# Side-chain substitutions in a minibinder against a clostridial LysR-type protein

The target is an HTH LysR-type domain-containing protein from Clostridia, and the sequence used may be a single domain of it. Its binding site comprises an N-terminal strand and the neighboring helices.

Target sequence: MQIKFKLWIENDDGELIIGEGLLKLLLAIKETGSISKASKKLDMSYRTAWGKLKKVEDRLDCNLIEKKSGGESGGGTTLTHNGEKLLENYINLYDKTDNFVQKQFLDLLETTDLCE

Starting minibinder, 76 residues: NKEKEKDGLVTFYFPMPVPVTIGGKTLRAYVEVEVTLTPKERKLFALFRARKGDGSSPELEALAQRFATQWQEAVQ

Folding the sequences together gives this model.
């Protein structure tokens, strides 16, 4: 038996907020400090990456990214508090869902003697 | 709840929302689970359904509903 799942979050209007695609983009921005570098890492154009972020920010009516202060490393892009919380909530939900899905379908097999 | 059977593939959809709060906004989480069974596993699964009744969609619906309720509790 092989188990896979998809997890995504919608607003009350049924609009997509975050799934695997935006997860990867937010992680890459957090890691690289740059939308341009994140887009290259994910093999997408800067315009596509920016468009995805803009769309979700509009749906949430809040910013997920912001300009990084020009410290010793110069300017760039970082996640806002809301961007960090969205990322953290999705990852936590994903991990809990993965554990739950594996356990439930393993228990189903043991009950039906499918894996004996 | 939605299910799909094709060549031993069983897909569950869980539209029961799990509320999450981000920036003061309530959002809803959804999961889609895909289970792939061998022909042997599918045969045993059919016997399980027959033991529970006539093996109709209502049994899969009840399983999906129970999964959704337990998932909502697990991810709070």
């Amino acid at each position: 038996m092989q188990i896979k799942f998809k997890l995504w979050i919608e607003n009350d209007d049924g609009e997509l907020i975050i799934g695997e695609g935006l997860l990867k983009l937010l992680l890459a921005i957090k890691e690289t400090g740059s939308i341009s570098k994140a887009s290259k890492k994910l093999d997408m154009s800067y315009r596509t990456a920016w468009g995805k972020l803009k769309k979700v920010e509009d749906r949430l009516d809040c910013n997920l990214i912001e300009k990084k202060s020009g410290g010793e490393s110069g300017g760039g892009t970082t996640l806002t508090h809301n961007g960090e919380k969205l990322l953290e909530n999705y990852i936590n939900l994903y991990d809990k869902t993965d554990n739950f899905v594996q356990k439930q379908f393993l228990d189903l097999l043991e009950t039906t003697d499918l894996c004996e | 709840n939605k299910e799909k059977e094709k060549d031993g593939l069983v897909t569950f959809y869980f539209p029961m929302p799990v509320p999450v709060t981000i920036g003061g906004k309530t959002l809803r989480a959804y999961v889609e689970v895909e289970v792939t069974l061998t022909p042997k596993e599918r045969k045993l699964f059919a016997l399980f359904r027959a033991r529970k009744g006539d093996g109709s969609s209502p049994e899969l619906e009840a399983l999906a509903q129970r999964f959704a309720t337990q998932w909502q509790e697990a991810v709070q």

All structures and outcomes here are computational predictions rather than laboratory measurements.

In the starting model, binder strand 4 pairs with the target backbone from Gln2 to Glu10, while the binder's helices lie against the target's C-terminal region. Each step modifies the current lead, the best design so far, and its substitutions are discarded unless stated otherwise. Target residues are labeled as such, and all others belong to the binder.

## The paired strand and its adjoining loop

Step 1 introduces V31I+E32Q+V75A. Val31 contacts target Phe5, Glu32 target Lys6 and Trp8, and Val75 target Leu93 and Lys96. Carrying these substitutions, the binder forms a predicted interaction that matches that of the starting design. Ile31 also reaches target Thr97, Gln32 keeps the old contacts, and Ala75 only grazes its partners. Small gains and losses may cancel.

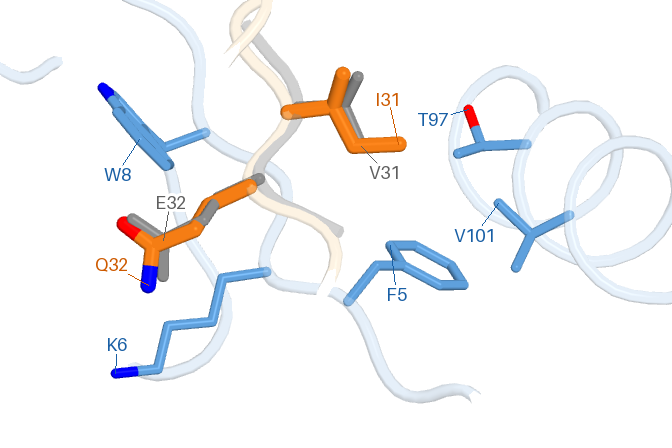
V31I+E32Q near target Phe5, Trp8 and Thr97, with old side chains gray, new ones orange and target residues blue. Each close-up shows one of several predicted models, with close polar atoms joined by dashes; some don't hold up in repeat predictions, and the text doesn't count them.

Step 2 tests K25R+T36M+L44I. Lys25 hydrogen-bonds to the backbone of target Leu60, Thr36 pairs with target Gln2, and Leu44 touches target Leu114. The prediction suggests no real difference in affinity. Arg25 and Met36 preserve the hydrogen bonds, which may explain the tolerance, while Ile44 has no lasting contact.

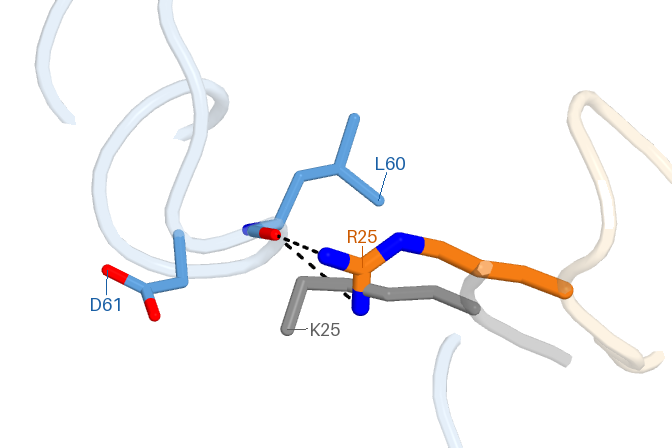
K25R beside target Leu60 and Asp61.

Step 3 makes R28E+E32D+F67R. Arg28 forms a salt bridge with target Asp12, Glu32 lies on target Trp8, and Phe67 on target Phe100 and Gln104. With these in place, predicted binding is weaker than for the current lead. Asp32 keeps its contacts, but Glu28 loses the bridge and Arg67 scarcely engages. Charge repulsion and lost aromatic packing are both plausible causes.

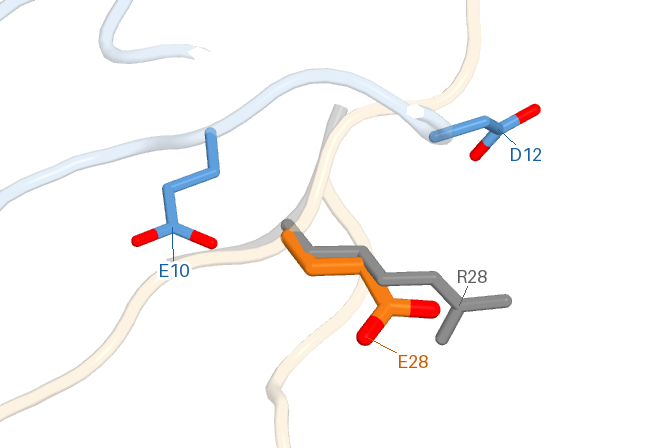
R28E beside target Glu10 and Asp12.

Step 4 combines G23M+K25R. Gly23, in the loop before strand 4, only brushes target Asn82, and Lys25 contacts target Leu60. The change seems to help predicted binding, and this design becomes the current lead. Met23 rests against target Asn82, Lys85 and Leu86, and its backbone hydrogen-bonds to target Asn89, while Arg25 reproduces the lysine's contacts. Covering this helical surface may explain the gain, although neither substitution is tested alone.

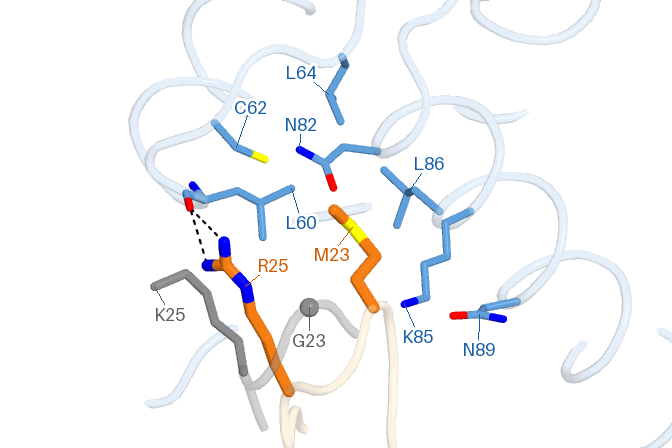
G23M+K25R near target Leu60, Asn82, Lys85, Leu86 and Asn89, with the old binder overlaid on the new pose.

Step 5 introduces E32D+E34D+F48E. Glu32 and Glu34 pair with target Lys6 and Lys4, and Phe48 in helix 1 touches target Leu108. The resulting binder forms a stronger predicted interaction than the current lead and replaces it. Both aspartates retain the backbone pairing, Glu48 makes no persistent contact, and Leu63 now meets target Phe105. These contacts do not clearly explain the gain.

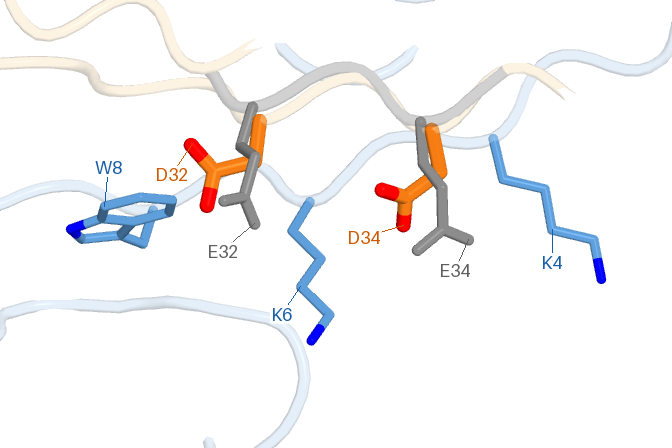
E32D+E34D opposite target Lys4, Lys6 and Trp8.

## The sheet and its helical flanks

Step 6 tests V20G+D32E+Q70F. Val20 in strand 3 contacts target Leu93, Asp32 target Lys6 and Trp8, and Gln70 target Phe100. The prediction points to a large loss in affinity. Glu32 gains a salt bridge to target Lys6 and Phe70 packs more broadly, but Gly20 disengages and residues 22 and 23 lose their hold on target Asn89. Glycine, a poor strand former, may loosen this whole segment.

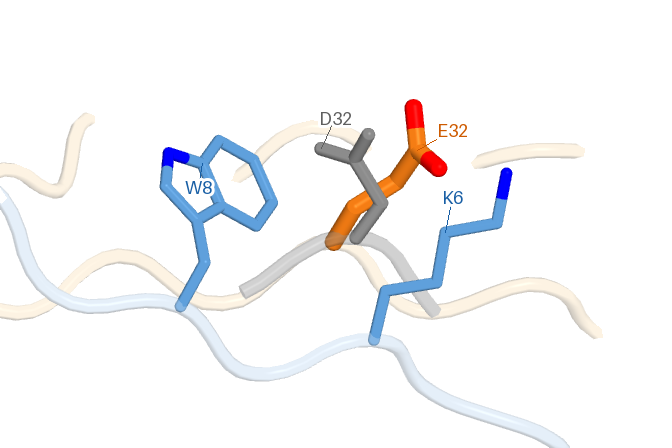
D32E beside target Lys6 and Trp8.

Step 7 makes R25K+L27M+V75S. Arg25 contacts target Leu60, Leu27 target Ile9, Asn11 and Ile17, and Val75 target Leu93 and Lys96. With these in place, modelled binding is weaker than for the current lead. Lys25 keeps only its hydrogen bond, Met27 loses target Asn11, and Ser75 hardly reaches its neighbors. Several modest packing losses probably add up.

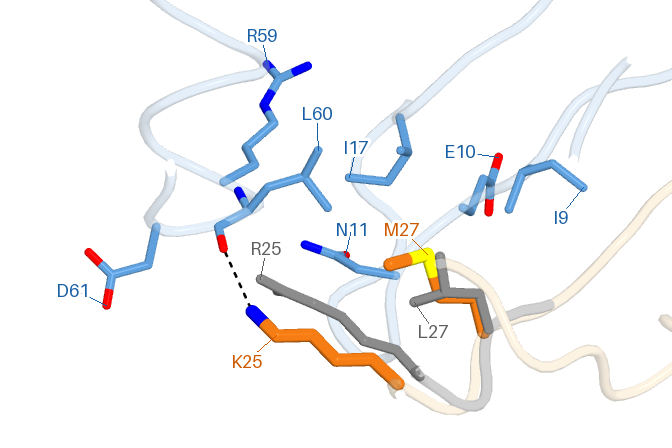
R25K+L27M near target Ile9, Asn11, Ile17 and Leu60.

Step 8 combines F12Q+R28K. Phe12 touches target Phe105, and Arg28 bridges to target Asp12. The change seems to do little to predicted binding. Both contacts disappear, although Lys28 still pairs with target Glu10, to which Tyr30 gains a hydrogen bond. The salt bridge thus appears dispensable, at least while position 28 stays positive.

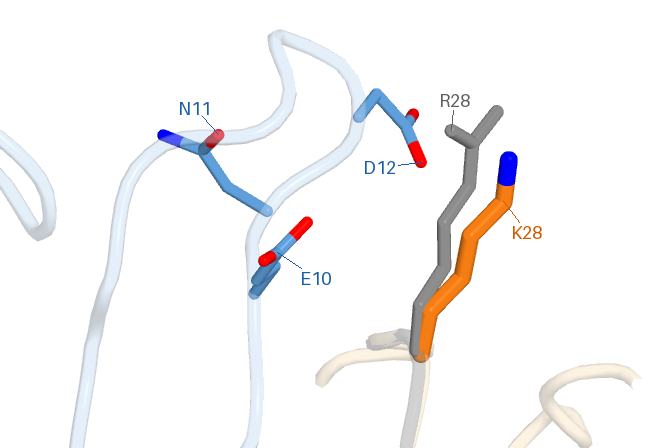
R28K near target Glu10, Asn11 and Asp12.

Step 9 introduces Y30F+E41K. Tyr30 lies against target Trp8 and Glu10, and Glu41 hydrogen-bonds to the backbone of target Met1. The binder's computed interaction matches that of the current lead. Phe30 packs as before, suggesting that the hydroxyl is unnecessary. Lys41 trades target Met1 for a hydrogen bond to target Leu109 and a salt bridge with target Glu110.

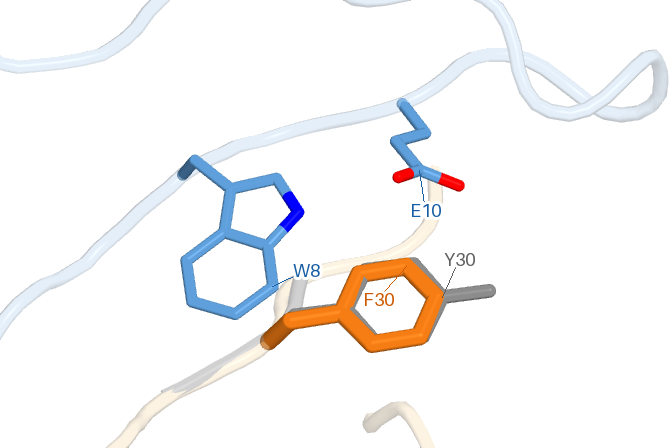
Y30F against target Trp8 and Glu10.

Step 10 tests I22S+L63Y+Q70L. Ile22 contacts target Asn89, Leu63 target Gln104 and Phe105, and Gln70 target Phe100. A loss in affinity is expected. Ser22 hydrogen-bonds to target Asn89, but Met23 loses its own bond there. Leu70 keeps its contact, while Tyr63 only skims target Phe105. The new polar bond may not repay the lost aliphatic packing.

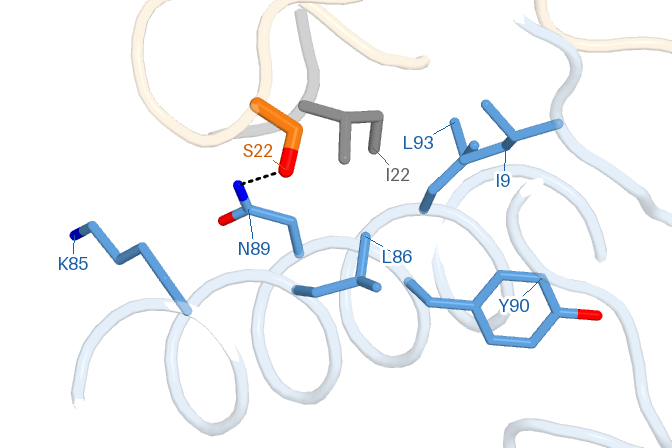
I22S near target Ile9, Leu86 and Asn89.

Step 11 makes Y30H+D32E+A64S. Tyr30 and Asp32 flank target Trp8, and Ala64 has no stable target contact. With these in place, predicted binding is about the same as for the current lead. His30 adds a hydrogen bond to target Glu10, Glu32 bridges to target Lys6, and Ser64 remains unengaged. Competition from water may limit the value of these polar contacts.

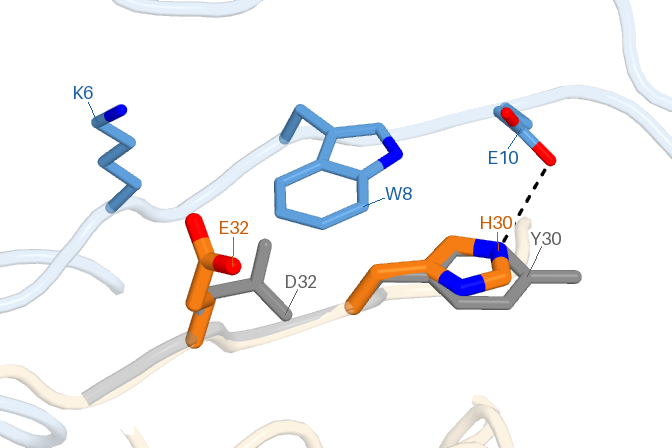
Y30H+D32E opposite target Lys6, Trp8 and Glu10.

## Both faces of the paired strand

Step 12 combines A29V+D32P+L44V. Ala29 lightly contacts target Leu7, Trp8, Ile9 and Leu93, Asp32 pairs with target Lys6, and Leu44 touches target Leu114. The change seems to hurt predicted binding severely. Both valines add packing, yet Val20 and Met23 lose contacts. Pro32 retains a backbone bond to target Lys6, but proline has no amide hydrogen to donate and may distort the strand.

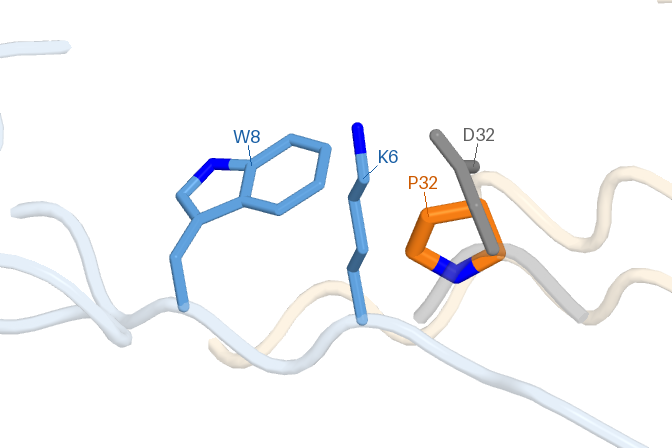
D32P opposite target Lys6 and Trp8.

Step 13 introduces V31R+Q76L. Val31 rests on target Phe5, and the terminal Gln76 grazes target Lys96. Carrying this pair, the binder forms a weaker predicted interaction than the current lead. Arg31 loses target Phe5, and Leu76 has no lasting contact. A nonpolar site that accepts valine or isoleucine probably accommodates a charge poorly.

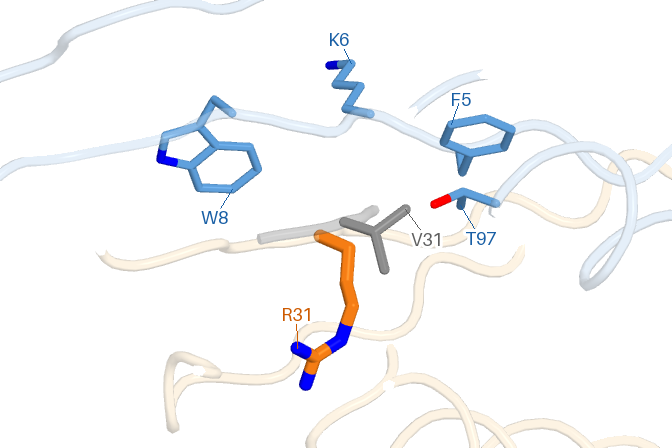
V31R near target Phe5, Lys6, Trp8 and Thr97.

Step 14 tests I22V+D32E+K40R. Ile22 contacts target Asn89, Asp32 target Lys6 and Trp8, and Lys40 target Leu114. The prediction indicates a probable loss in affinity. Glu32 again bridges to target Lys6, but Val22 and Arg40 make only glancing contacts. As in step 10, a smaller residue at position 22 may contribute.

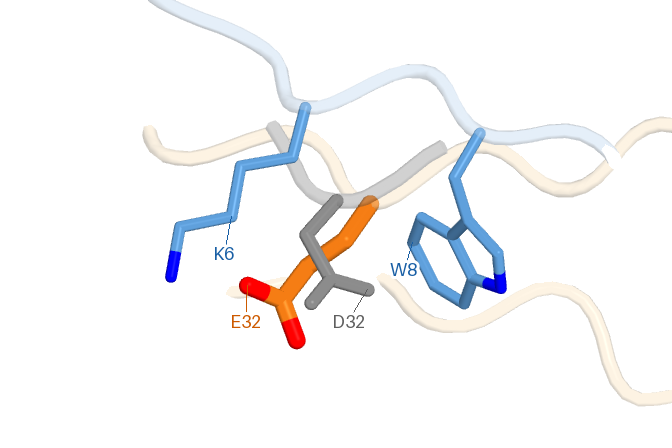
D32E near target Lys6 and Trp8.

Step 15 makes R25E+Y30M+D32M. Arg25 hydrogen-bonds to the backbone of target Leu60, while Tyr30 and Asp32 flank target Trp8. With these in place, computed binding is weaker than for the current lead. The methionines preserve pairing and packing, but Glu25 disengages and Arg28 loses its salt bridge. Glutamate's inability to donate a hydrogen bond to a backbone carbonyl is a likely factor.

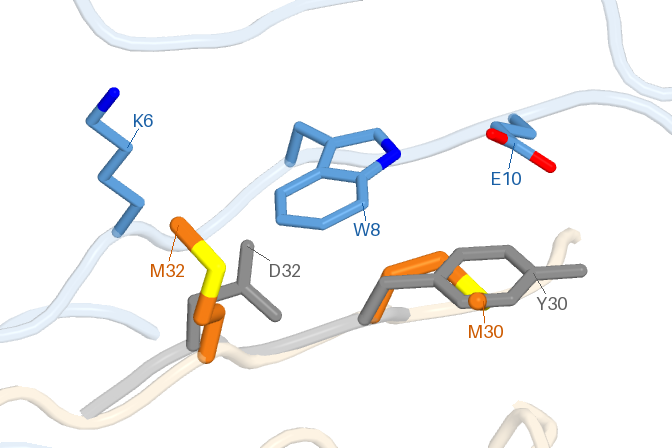
Y30M+D32M opposite target Lys6, Trp8 and Glu10.

Step 16 combines Y30R+F67R. Tyr30 contacts target Trp8 and Glu10, and Phe67 meets target Phe100. The change seems to hurt predicted binding. Arg30 keeps its packing and adds a salt bridge to target Glu10, whereas Arg67 merely brushes the target helix. Together with step 3, this suggests that arginine is a poor replacement for the ring at position 67.

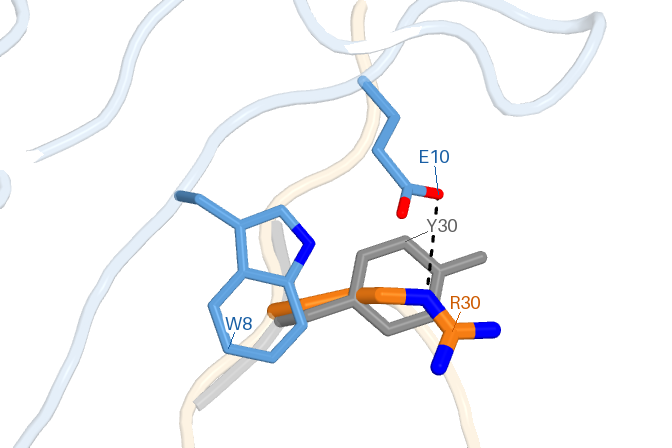
Y30R beside target Trp8 and Glu10.

Step 17 introduces D32E+V35E. Asp32 contacts target Lys6 and Trp8, and Val35 sits among target Met1, Ile3 and Phe105. The binder's modelled interaction is weaker than that of the current lead. Glu32 keeps the old contacts, but Glu35 loses them all. Because Glu32 is tolerated in step 11, the likelier cause is a carboxylate facing a hydrophobic cluster.

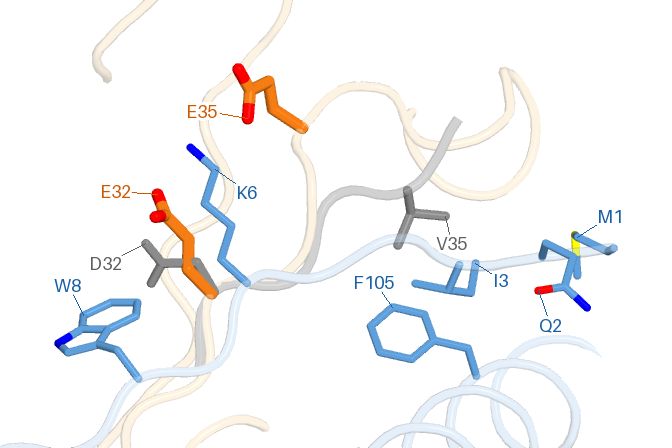
D32E+V35E near target Met1, Ile3, Lys6, Trp8 and Phe105.

## The two ends of the interface

Step 18 tests T21Y+L27N+R66L. Thr21 and Arg66 graze target Asn89 and Gln104, respectively, and Leu27 contacts target Ile9, Asn11 and Ile17. Affinity is predicted to fall. Tyr21 adds no packing, Leu66 is unengaged, and Asn27 loses target Ile17 as contacts along strand 3 rearrange. A polar amide probably suits the target's isoleucines less well than leucine does.

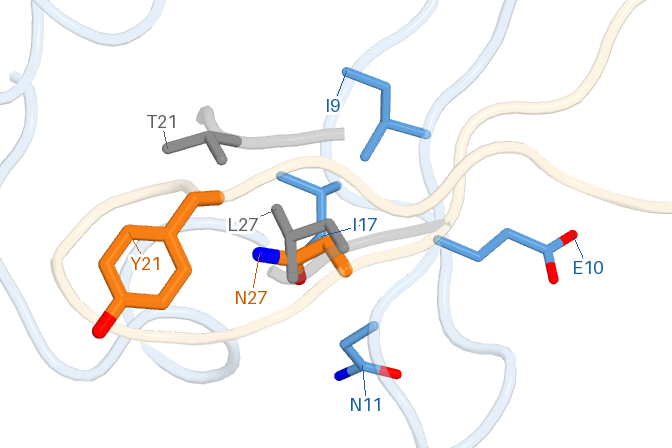
T21Y+L27N with target Ile9, Asn11 and Ile17.

Step 19 makes L44K+E59G+A64I. Leu44 touches target Leu114, Glu59 touches target Leu108, and Ala64 has no stable contact. With these in place, predicted binding is stronger than for the current lead, and all three are kept. The new residues themselves make little or no contact with the target. However, Phe12 gains target Leu109, Phe14 target Phe105, and Pro58 target Glu116. The effect may be indirect, with the target's C-terminal tail settling differently against the binder.

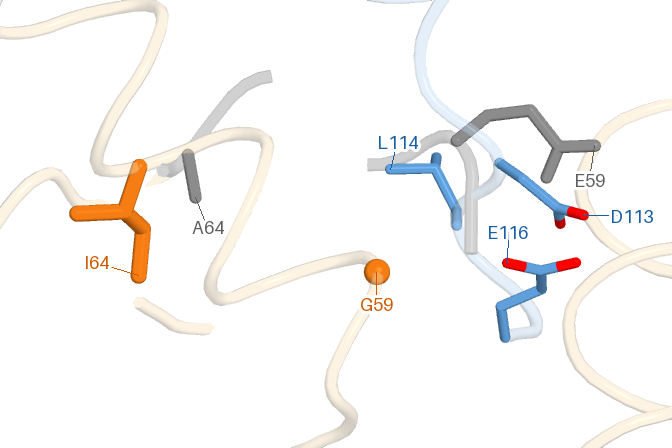
E59G+A64I with target Asp113, Leu114 and Glu116, the old binder overlaid on the new pose.

## The interface as a whole

The best design comes from step 19 and carries G23M+K25R+E32D+E34D+L44K+F48E+E59G+A64I. It is predicted to bind far better than the starting design, and its interface is modelled with confidence.

Final sequence: NKEKEKDGLVTFYFPMPVPVTIMGRTLRAYVDVDVTLTPKERKKFALERARKGDGSSPGLEALIQRFATQWQEAVQ

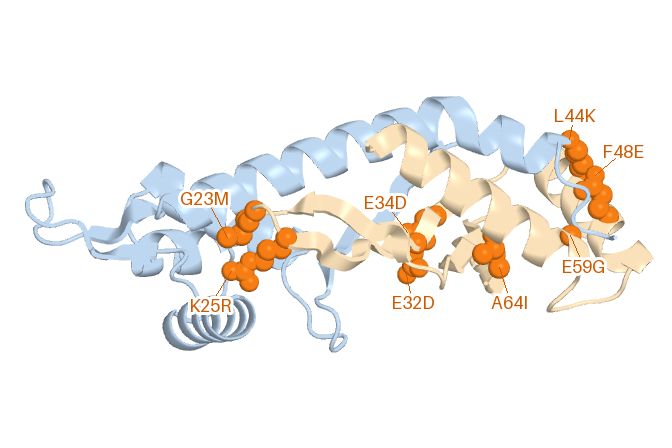
The final complex, with the target pale blue, the binder pale orange and side chains that differ from the start as orange spheres.

The predictions favor a regular strand whose positions 28, 30, 32, 34 and 36 pair with the target backbone. Side chains on this face can vary, and extra polar bonds bring no evident benefit. The opposite face favors aliphatic residues at 31 and 35, against target Phe5, Met1 and Phe105. At one end, the preferred arrangement places Val20, Ile22 and Met23 along the target helix, Leu27 on target Ile9 and Ile17, and basic residues at 25 and 28.

The binder's helix 2 supplies the aromatic Phe67 and Trp71 around target Phe100, though Trp71 is never varied. In the final model, Leu63 also contacts target Leu108, Thr112 and Leu114, and Arg66 hydrogen-bonds to target Thr111 and Thr112.

Because substitutions are always tested in groups, individual preferences remain inferences. With that limit, the predictions favor avoiding glycine at 20, proline at 32, smaller residues at 22, a polar residue at 27, acids at 25 or 28, and charges at 31, 35 or 67.